# Shaping a nanobody against a Gemella UPF0342 protein

The target is UPF0342 protein HMPREF3186_00628, from Gemella.

Target sequence: MVNIYDKANEFERALRESDEYKASLAASEELYADEEANALYTEFVSKQKDLMEAAQAGNEPTEEELSVFEEIQQKLLENAKFLEFVQTQQKLQFLIEDLNKIMYKPLDELFEKYGNK

Starting nanobody, numbered sequentially along its chain: QVQLVESGGGVVQPGRSLRLSCAASGFISAFDILGWYRQAPGKQRELVASIVAGGDITNYADSVKGRFTISRDNSKNTMYLQMNSLKPEDTAVYYCAKRPFGGWSEELIYWGQGTQVTVSS

The predicted pose of the binder on its target:
């Protein structure tokens, strides 16, 4: 009898060994170690959280808040370490989508056979 | 709230080209990942191409590399998928989508309603 949770743990370890995950980890480490990139990214995360919390409470951001947020975004787009990090996230996105297709295949087959009727 | 509307689908012969458009309304962060997904009959939706909203950072599924090109016109808040050398296996409903930066949950993805592309003789 297959223990599906043993296989899930094996999958988790294999994901950590993938080229896409390793590249993301390495880019994250370089981003953190770059004083300018780290400071900009930390400020971005903080401002994004503030805007999201305000929006959930029904508050529109002020013109000044949006301008400050946009300025931080522009500086990050000009930072090579951050751009490398973003690229690794995009490649990891494709890997995750492929793995989801594999995981859902038997459920999609079941629905196709019995759910379309 | 973000809304995405696809257009440009149709019926074409193999080897021909189509260009899909995705008009967005609402806020898109420069780091959000925009993309085109497709779903053929009886198959799962699959990611075909993606682009970081504020830059030229793109990626493609192996099945479309060299044939499809994703691009964005920031002044029009519109994303495009240029599909060249179309094959019958490219037949699908094509969806544009937005994934917020840093979000991995599928529930965070904003989806368009889709546009049909049919490649047949």
């Amino acid at each position: 009898m297959v223990n599906i949770y043993d296989k899930a743990n094996e999958f988790e370890r294999a994901l950590r060994e993938s080229d896409e995950y390793k590249a993301s980890l390495a880019a994250s480490e370089e981003l953190y170690a770059d004083e300018e990139a780290n400071a900009l990214y930390t400020e971005f995360v903080s401002k994004q959280k503030d805007l999201m919390e305000a929006a959930q409470a029904g508050n529109e951001p002020t013109e000044e808040e949006l301008s400050v947020f946009e300025e931080i975004q522009q500086k990050l787009l000009e930072n090579a370490k951050f751009l490398e990090f973003v690229q690794t996230q995009q490649k990891l996105q494709f890997l995750i989508e492929d793995l989801n297709k594999i995981m859902y295949k038997p459920l999609d087959e079941l629905f196709e056979k019995y759910g379309n009727k | 709230q973000v809304q995405l509307v696809e257009s440009g689908g149709g019926v074409v012969q193999p080897g021909r080209s189509l260009r899909l458009s995705c008009a967005a309304s609402g806020f898109i962060s420069a780091f959000d990942i925009l993309g085109w997904y497709r779903q053929a009959p009886g198959k799962q939706r699959e990611l075909v191409a993606s682009i970081v909203a504020g830059g030229d950072i793109t990626n493609y599924a192996d099945s479309v590399k060299g044939r499809f090109t994703i691009s964005r016109d920031n002044s029009k808040n519109t994303m495009y998928l240029q599909m060249n050398s179309l094959k019958p296996e490219d037949t699908a409903v094509y969806y544009c989508a937005k994934r917020p930066f840093g979000g991995w949950s599928e529930e965070l993805i904003y989806w368009g309603q889709g546009t049909q592309v049919t490649v047949s003789s």

Every structure and every verdict on binding here comes from prediction rather than measurement.

## CDR2 and its partner loops

Q: In the binder's CDR2, Ile57 lies against target Gln87 and makes a backbone hydrogen bond to target Gln90. What does Ile57→Phe do?

A: The design ranks better and becomes the reference. Phe57 keeps those contacts and also reaches target Leu83, so the larger ring probably helps by covering more nonpolar surface.

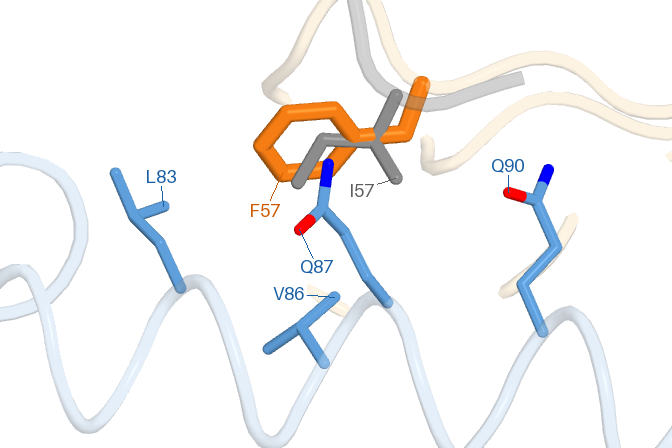
Ile57→Phe, with the old side chain gray, the new one orange, and target Leu83, Val86, Gln87 and Gln90 blue. Throughout, dashed lines are the polar contacts of just the one model drawn; some don't hold up in repeat predictions, and the text doesn't count them.

Q: Binder Trp104, in CDR3, rests on target Gln89, Leu92 and Gln93. What if both it and the ring beside target Leu83 go, in Phe57→Ile + Trp104→Gly?

A: This ranks worse. Ile57 retains only the backbone bond, and Gly104 makes no lasting contact. Either loss could be responsible on this evidence.

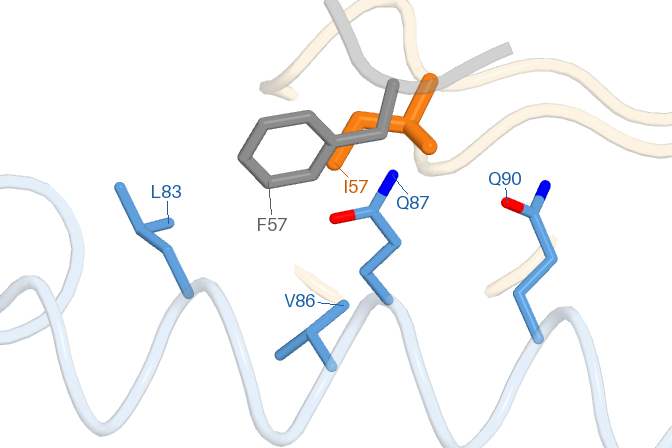
Phe57→Ile beside target Leu83, Gln87 and Gln90.

Q: Binder Ala30, in CDR1, makes a backbone hydrogen bond to target Gln73, while Phe57 covers target Leu83 and Gln87. How does the more polar Ala30→Ser + Phe57→His fare?

A: Worse than the reference. Ser30 adds a hydrogen bond to target Gln73 and His57 to target Gln87, but the Leu83 contact disappears. New hydrogen bonds must compete with water and may not repay lost nonpolar contact.

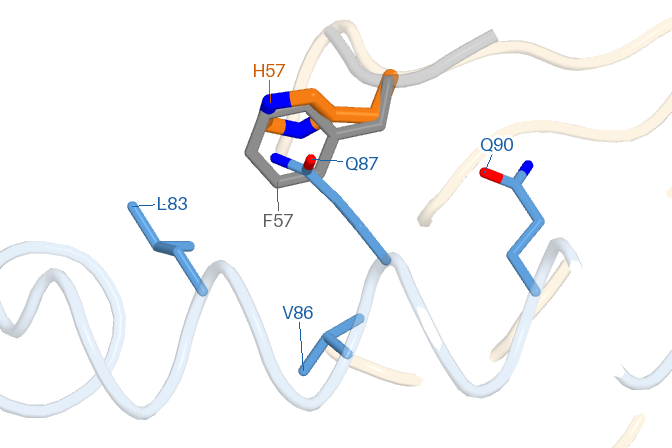
Phe57→His near target Leu83 and Gln87.

## The aromatic residues of the loops

Q: Binder Phe27, in CDR1, leans on target Phe69. What follows from Phe27→Val?

A: The ranking is about the same, and Phe27 stays. Val27 only grazes target Leu51 and Phe69, suggesting that this ring contributes little.

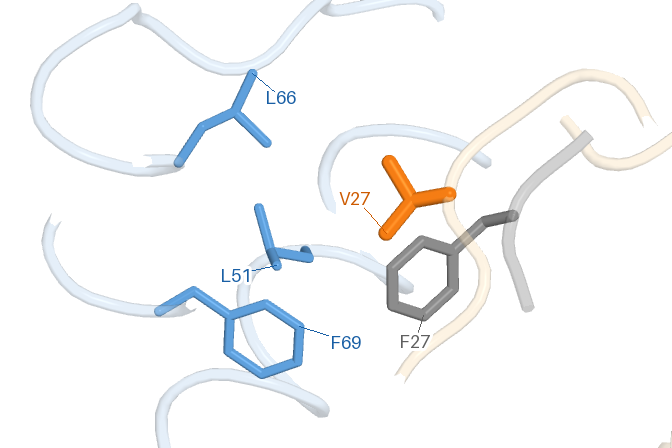
Phe27→Val with target Leu51, Leu66 and Phe69.

Q: In CDR3, binder Phe101 sits among target Tyr41, Phe82, Phe85 and Val86, and Trp104 against target Gln89, Leu92 and Gln93. What comes of Phe101→Gly + Trp104→Gly?

A: The pair ranks worse. Neither glycine holds a steady contact. Lost hydrophobic burial is the likely cause, though a more flexible loop could contribute.

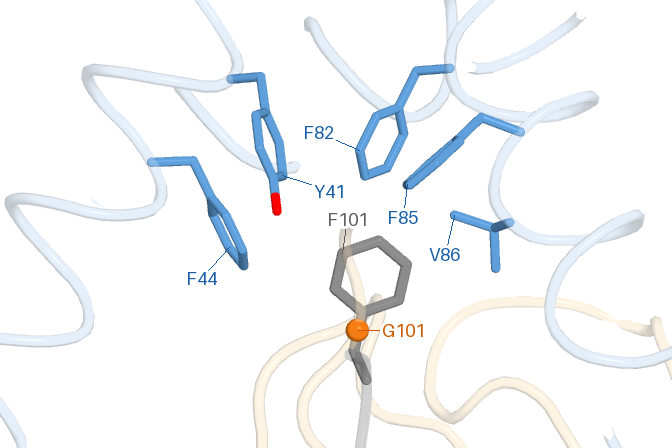
Phe101→Gly among target Tyr41, Phe82, Phe85 and Val86.

Q: Binder Phe57 meets target Leu83 and Gln87, and Trp104 the patch around target Leu92. Where does Phe57→Ile + Trp104→Arg land?

A: It ranks far worse. Ile57 misses Leu83, and Arg104 finds no stable partner. The earlier pairing with Gly104 fell less, so arginine seems to carry its own cost here, perhaps through an unpaired charge near the interface.

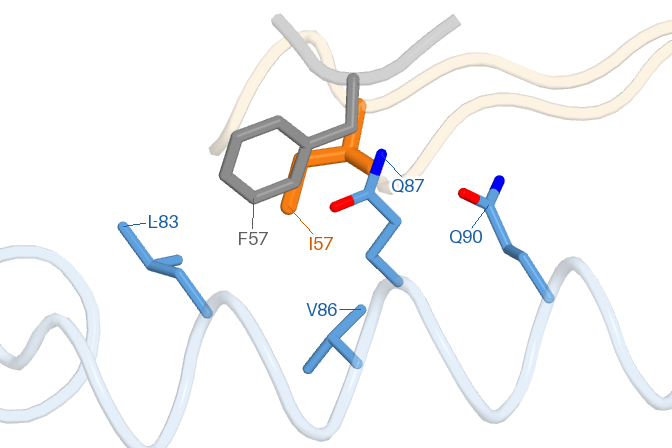
Phe57→Ile facing target Leu83, Val86 and Gln87.

## Around the target's Gln90

Q: Binder Ser50, in CDR2, hydrogen-bonds to target Gln90 and Gln93. What happens with Ser50→Glu?

A: The result is a worse ranking. Glu50 touches target Phe94 but loses the serine's bonds, and binder Ile33 and Val52 shed contacts too. Disrupting this polar network without compensation is a plausible cause.

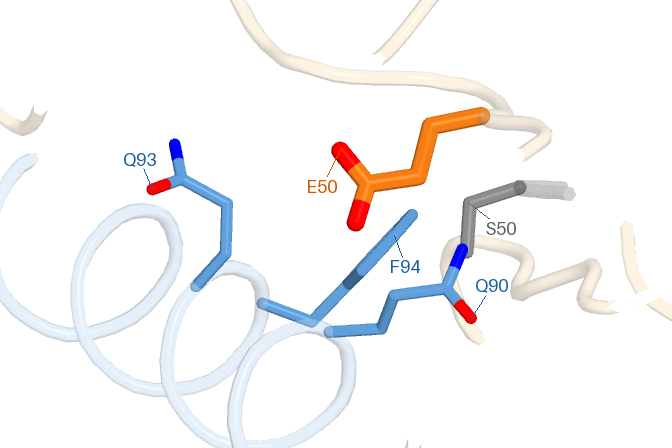
Ser50→Glu with target Gln90, Gln93 and Phe94.

Q: What does Trp104→Gly do alone, removing the binder's ring from target Gln89, Leu92 and Gln93?

A: The design ranks about level, and the reference keeps Trp104. Gly104 has no steady contact, but binder Phe101 picks up target Gln89 and a backbone bond to target Gln48, which may compensate. The earlier pairs containing Gly104 therefore probably suffered from losing Phe57 or Phe101.

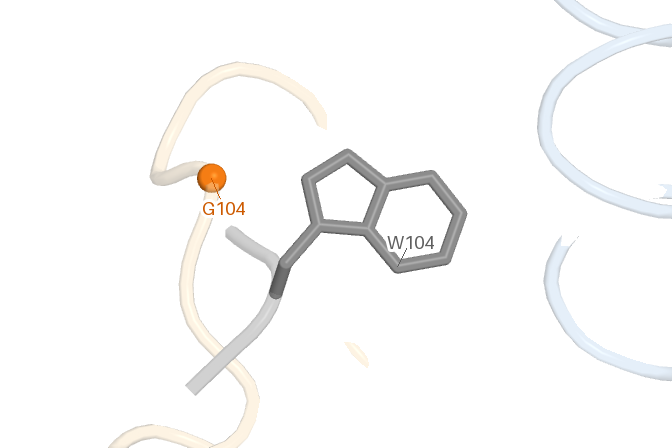
Trp104→Gly, with the old binder laid onto the new pose and no target residue close enough to draw.

Q: Ser50→Thr + Trp104→Tyr keeps a hydroxyl where the binder bonds to target Gln90 and Gln93, and a ring where it meets target Leu92. How does it compare?

A: It ranks worse. Thr50 still hydrogen-bonds to Gln90 but loses the backbone bond and the link to Gln93. Tyr104 touches Leu92 and bonds to target Gln89. Threonine's extra methyl may disturb the local fit, though neither change is tested alone.

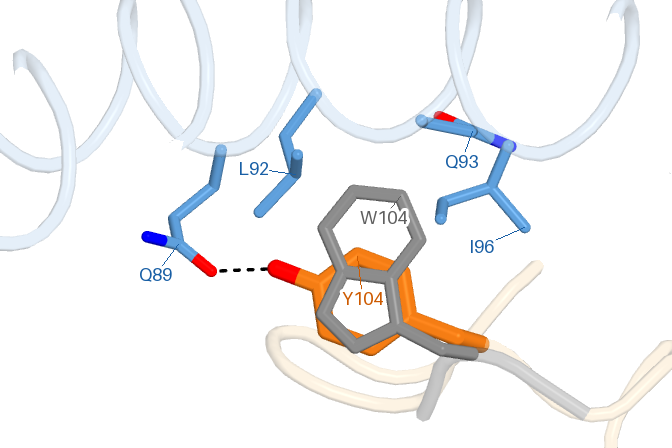
Trp104→Tyr beside target Gln89, Leu92, Gln93 and Ile96.

Q: Suppose the binder's ring over target Leu83 and Gln87 becomes a methyl group. What is the effect of Phe57→Ala?

A: Alanine ranks worse. It merely brushes target Gln90, without the backbone bond, and is presumably too short to cover the patch.

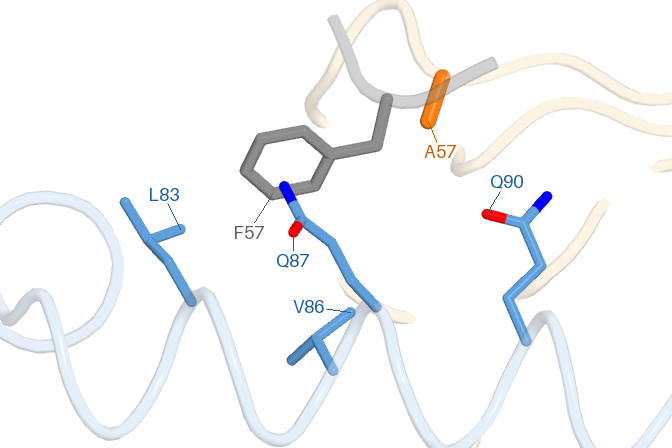
Phe57→Ala opposite target Leu83, Gln87 and Gln90.

Q: And Phe57→Gln, which offers the same target residues, Leu83 and Gln87, a longer, polar side chain?

A: This too ranks worse. Gln57 keeps only the backbone bond to target Gln90. Of the residues tried here, phenylalanine alone reaches Leu83, which likely explains its advantage.

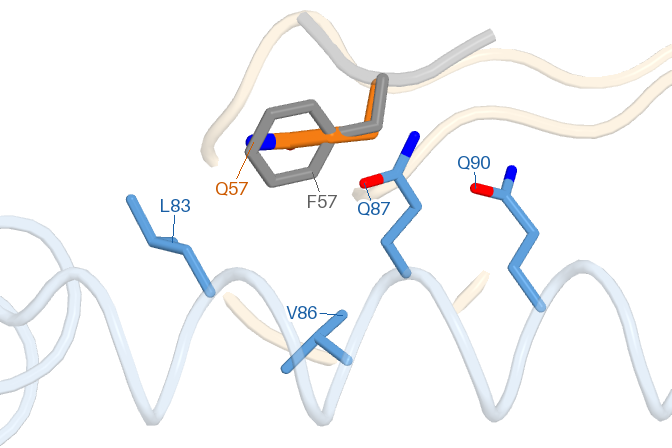
Phe57→Gln near target Leu83, Gln87 and Gln90.

Q: In CDR2, binder Ser50 bonds to target Gln90 and Gln93, and Val52 touches target Val86 and Gln90. What about Ser50→Arg + Val52→Gly?

A: The ranking hardly moves, so the reference stands. The pose shifts, with Arg50 forming salt bridges to target Glu97 and Asp98 and bonding to the backbone of target Phe94. Gly52 scarcely reaches Gln90, and binder Glu46 loses its salt bridge to target Lys101. Gains and losses appear to cancel.

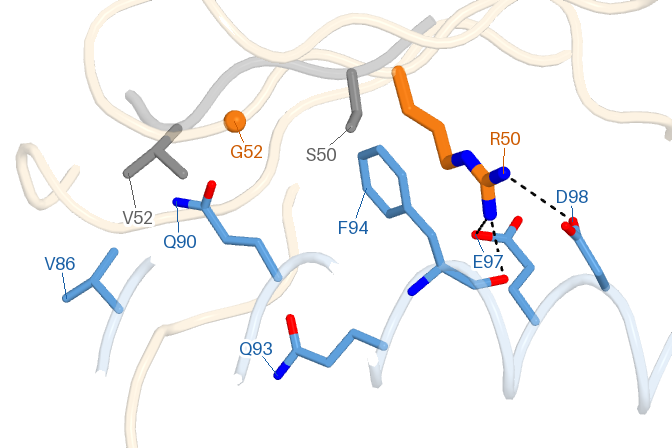
Ser50→Arg + Val52→Gly with target Val86, Gln90, Phe94, Glu97 and Asp98.

## The target's aromatic patch and its rim

Q: Binder Ala30 meets target Gln73 through a backbone hydrogen bond. Does Ala30→Asn alter the ranking?

A: Not appreciably, and alanine stays. Asn30 keeps the bond and settles against Gln73. A backbone interaction probably depends little on the side chain.

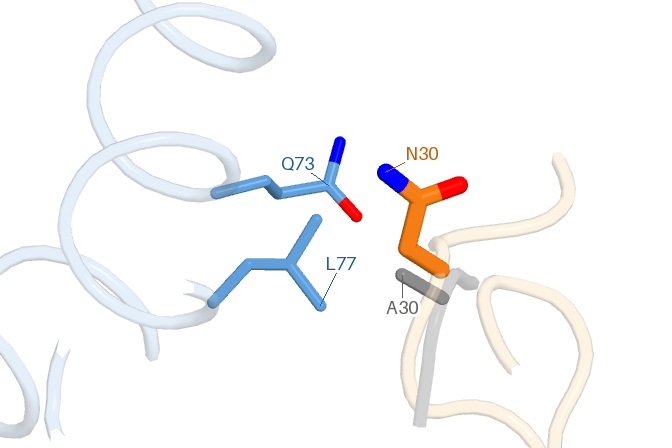
Ala30→Asn beside target Gln73 and Leu77.

Q: Binder Gly55, in CDR2, and Gly102, in CDR3, have no steady contact with the target. What does Gly55→Val + Gly102→Leu bring?

A: The design ranks far better, and both changes enter the reference. Leu102 lies against target Tyr41, Phe85 and Gln89, while Val55 skims target Leu77 and Leu83. Binder Phe31 also gains target Val86, and binder Pro100 gains target Met52. Wider hydrophobic coverage is the likely reason, although the trial cannot divide the credit.

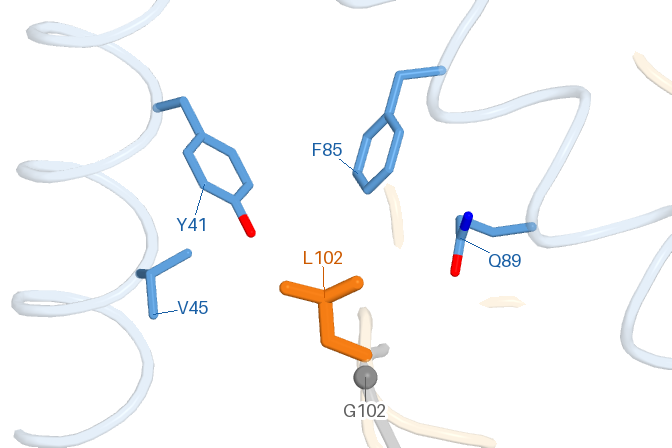
Gly102→Leu among target Tyr41, Val45, Phe85 and Gln89.

Q: In this reference, binder Ser29 in CDR1 touches target Phe69, and Ser50 hydrogen-bonds to target Gln90. How does Ser29→Thr + Ser50→Val do?

A: Far worse. Thr29 extends its contacts to target Phe44 and Gln48, while Val50 touches target Gln90 and Phe94 without hydrogen bonding. The missing bonds are a reasonable suspect, since valine offers no salt bridge in exchange, but Thr29 may share the blame.

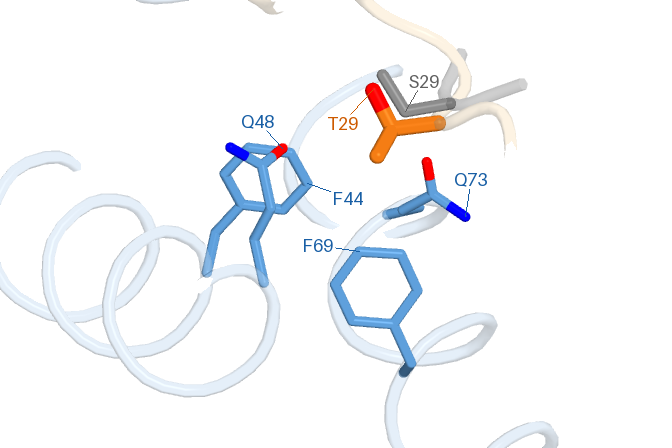
Ser29→Thr with target Phe44, Gln48 and Phe69.

Q: Binder Phe31, in CDR1, nestles among target Phe44, Gln73, Leu76, Leu77, Phe82 and Val86. Trp104 now spans target Gln89, Leu92, Gln93 and Ile96. What results from Phe31→Gln + Trp104→Gly?

A: The combination ranks worse. Gln31 hydrogen-bonds to target Tyr41 and Gln48 but leaves the leucines, and Gly104 holds no contact. Because Trp104→Gly was neutral in the previous reference, a polar group in this hydrophobic site is the likelier cause.

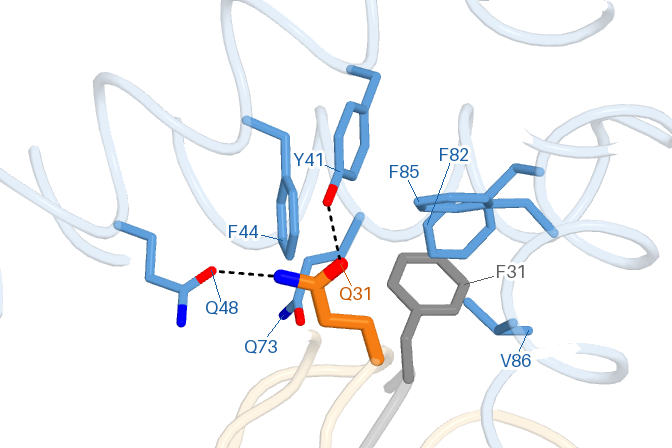
Phe31→Gln among target Tyr41, Phe44, Gln48 and Phe82.

Q: Binder Ala30 now touches target Gln73 and Leu77, and Leu102 covers target Tyr41, Phe85 and Gln89. Where does Ala30→Thr + Leu102→Val rank?

A: Worse than the reference. Thr30 preserves alanine's contacts, whereas Val102 moves to target Phe44, Val45 and Gln48. Leucine's longer reach may suit the patch better, though its effect is not isolated.

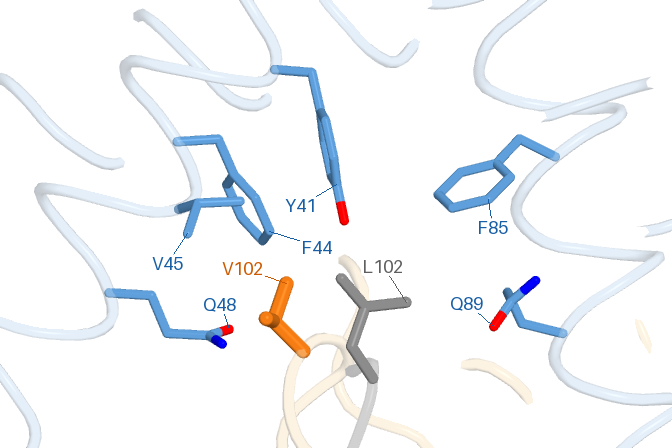
Leu102→Val near target Tyr41, Phe44, Val45, Gln48 and Phe85.

Q: Binder Phe57 covers target Leu83 and Gln87, while Phe101 contacts target Tyr41, Phe44, Phe82, Phe85 and Val86, with a backbone bond to Gln48. What does Phe57→Ile + Phe101→Gly do?

A: This design ranks far worse. Ile57 loses Leu83, and Gly101 only grazes target Gln89. Uncovering both nonpolar patches together probably explains the size of the drop.

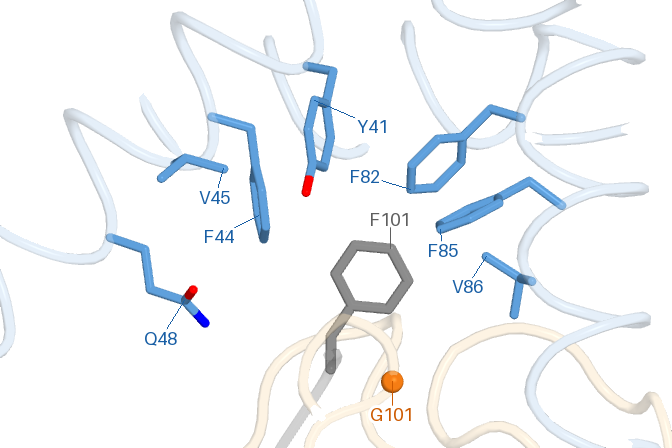
Phe101→Gly with target Tyr41, Phe44, Phe82, Phe85 and Val86.

## The whole interface

The best design carries Gly55→Val + Ile57→Phe + Gly102→Leu. It ranks far better than the start, and its interface is predicted with confidence.

Final sequence: QVQLVESGGGVVQPGRSLRLSCAASGFISAFDILGWYRQAPGKQRELVASIVAGVDFTNYADSVKGRFTISRDNSKNTMYLQMNSLKPEDTAVYYCAKRPFLGWSEELIYWGQGTQVTVSS

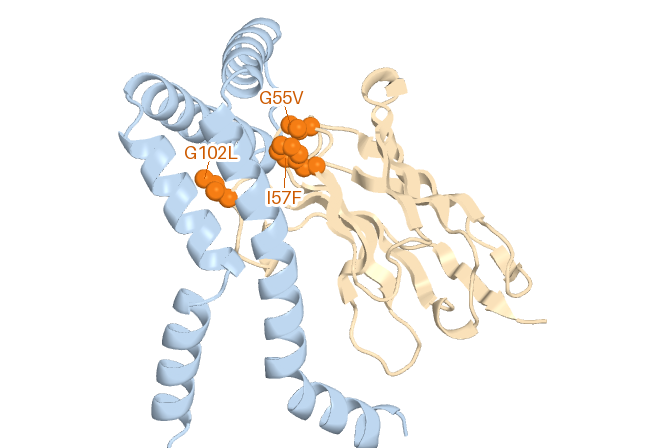
The final complex, with the target pale blue, the binder pale orange and the changed side chains as orange spheres.

The predictions favor broad hydrophobic coverage of this target's helices. Binder Phe31, Phe101 and Leu102 together cover the patch formed by target Tyr41, Phe44, Phe82, Phe85 and Val86, and binder Phe57 extends that cover to target Leu83. Binder Val55 sits at the rim, its own contribution unknown.

They also favor polar partners alongside that patch. Binder Ser50 bonds to target Gln90, and arginine, paired with Gly52, is the only replacement tried that holds level. Binder Tyr37 and Arg99 meet target Glu97, and binder Gln44 and Glu46 meet target Lys101, though no trial changes them.

Binder positions 27, 30 and 104 each tolerate a single change. The designs to avoid, by these predictions, have smaller or polar residues at 31, 57 or 101, a shorter side chain at 102, arginine at 104, or an uncompensated loss of Ser50's hydrogen bonds. Several of these warnings rest on paired changes, and the preference for phenylalanine at 57 is the most directly supported.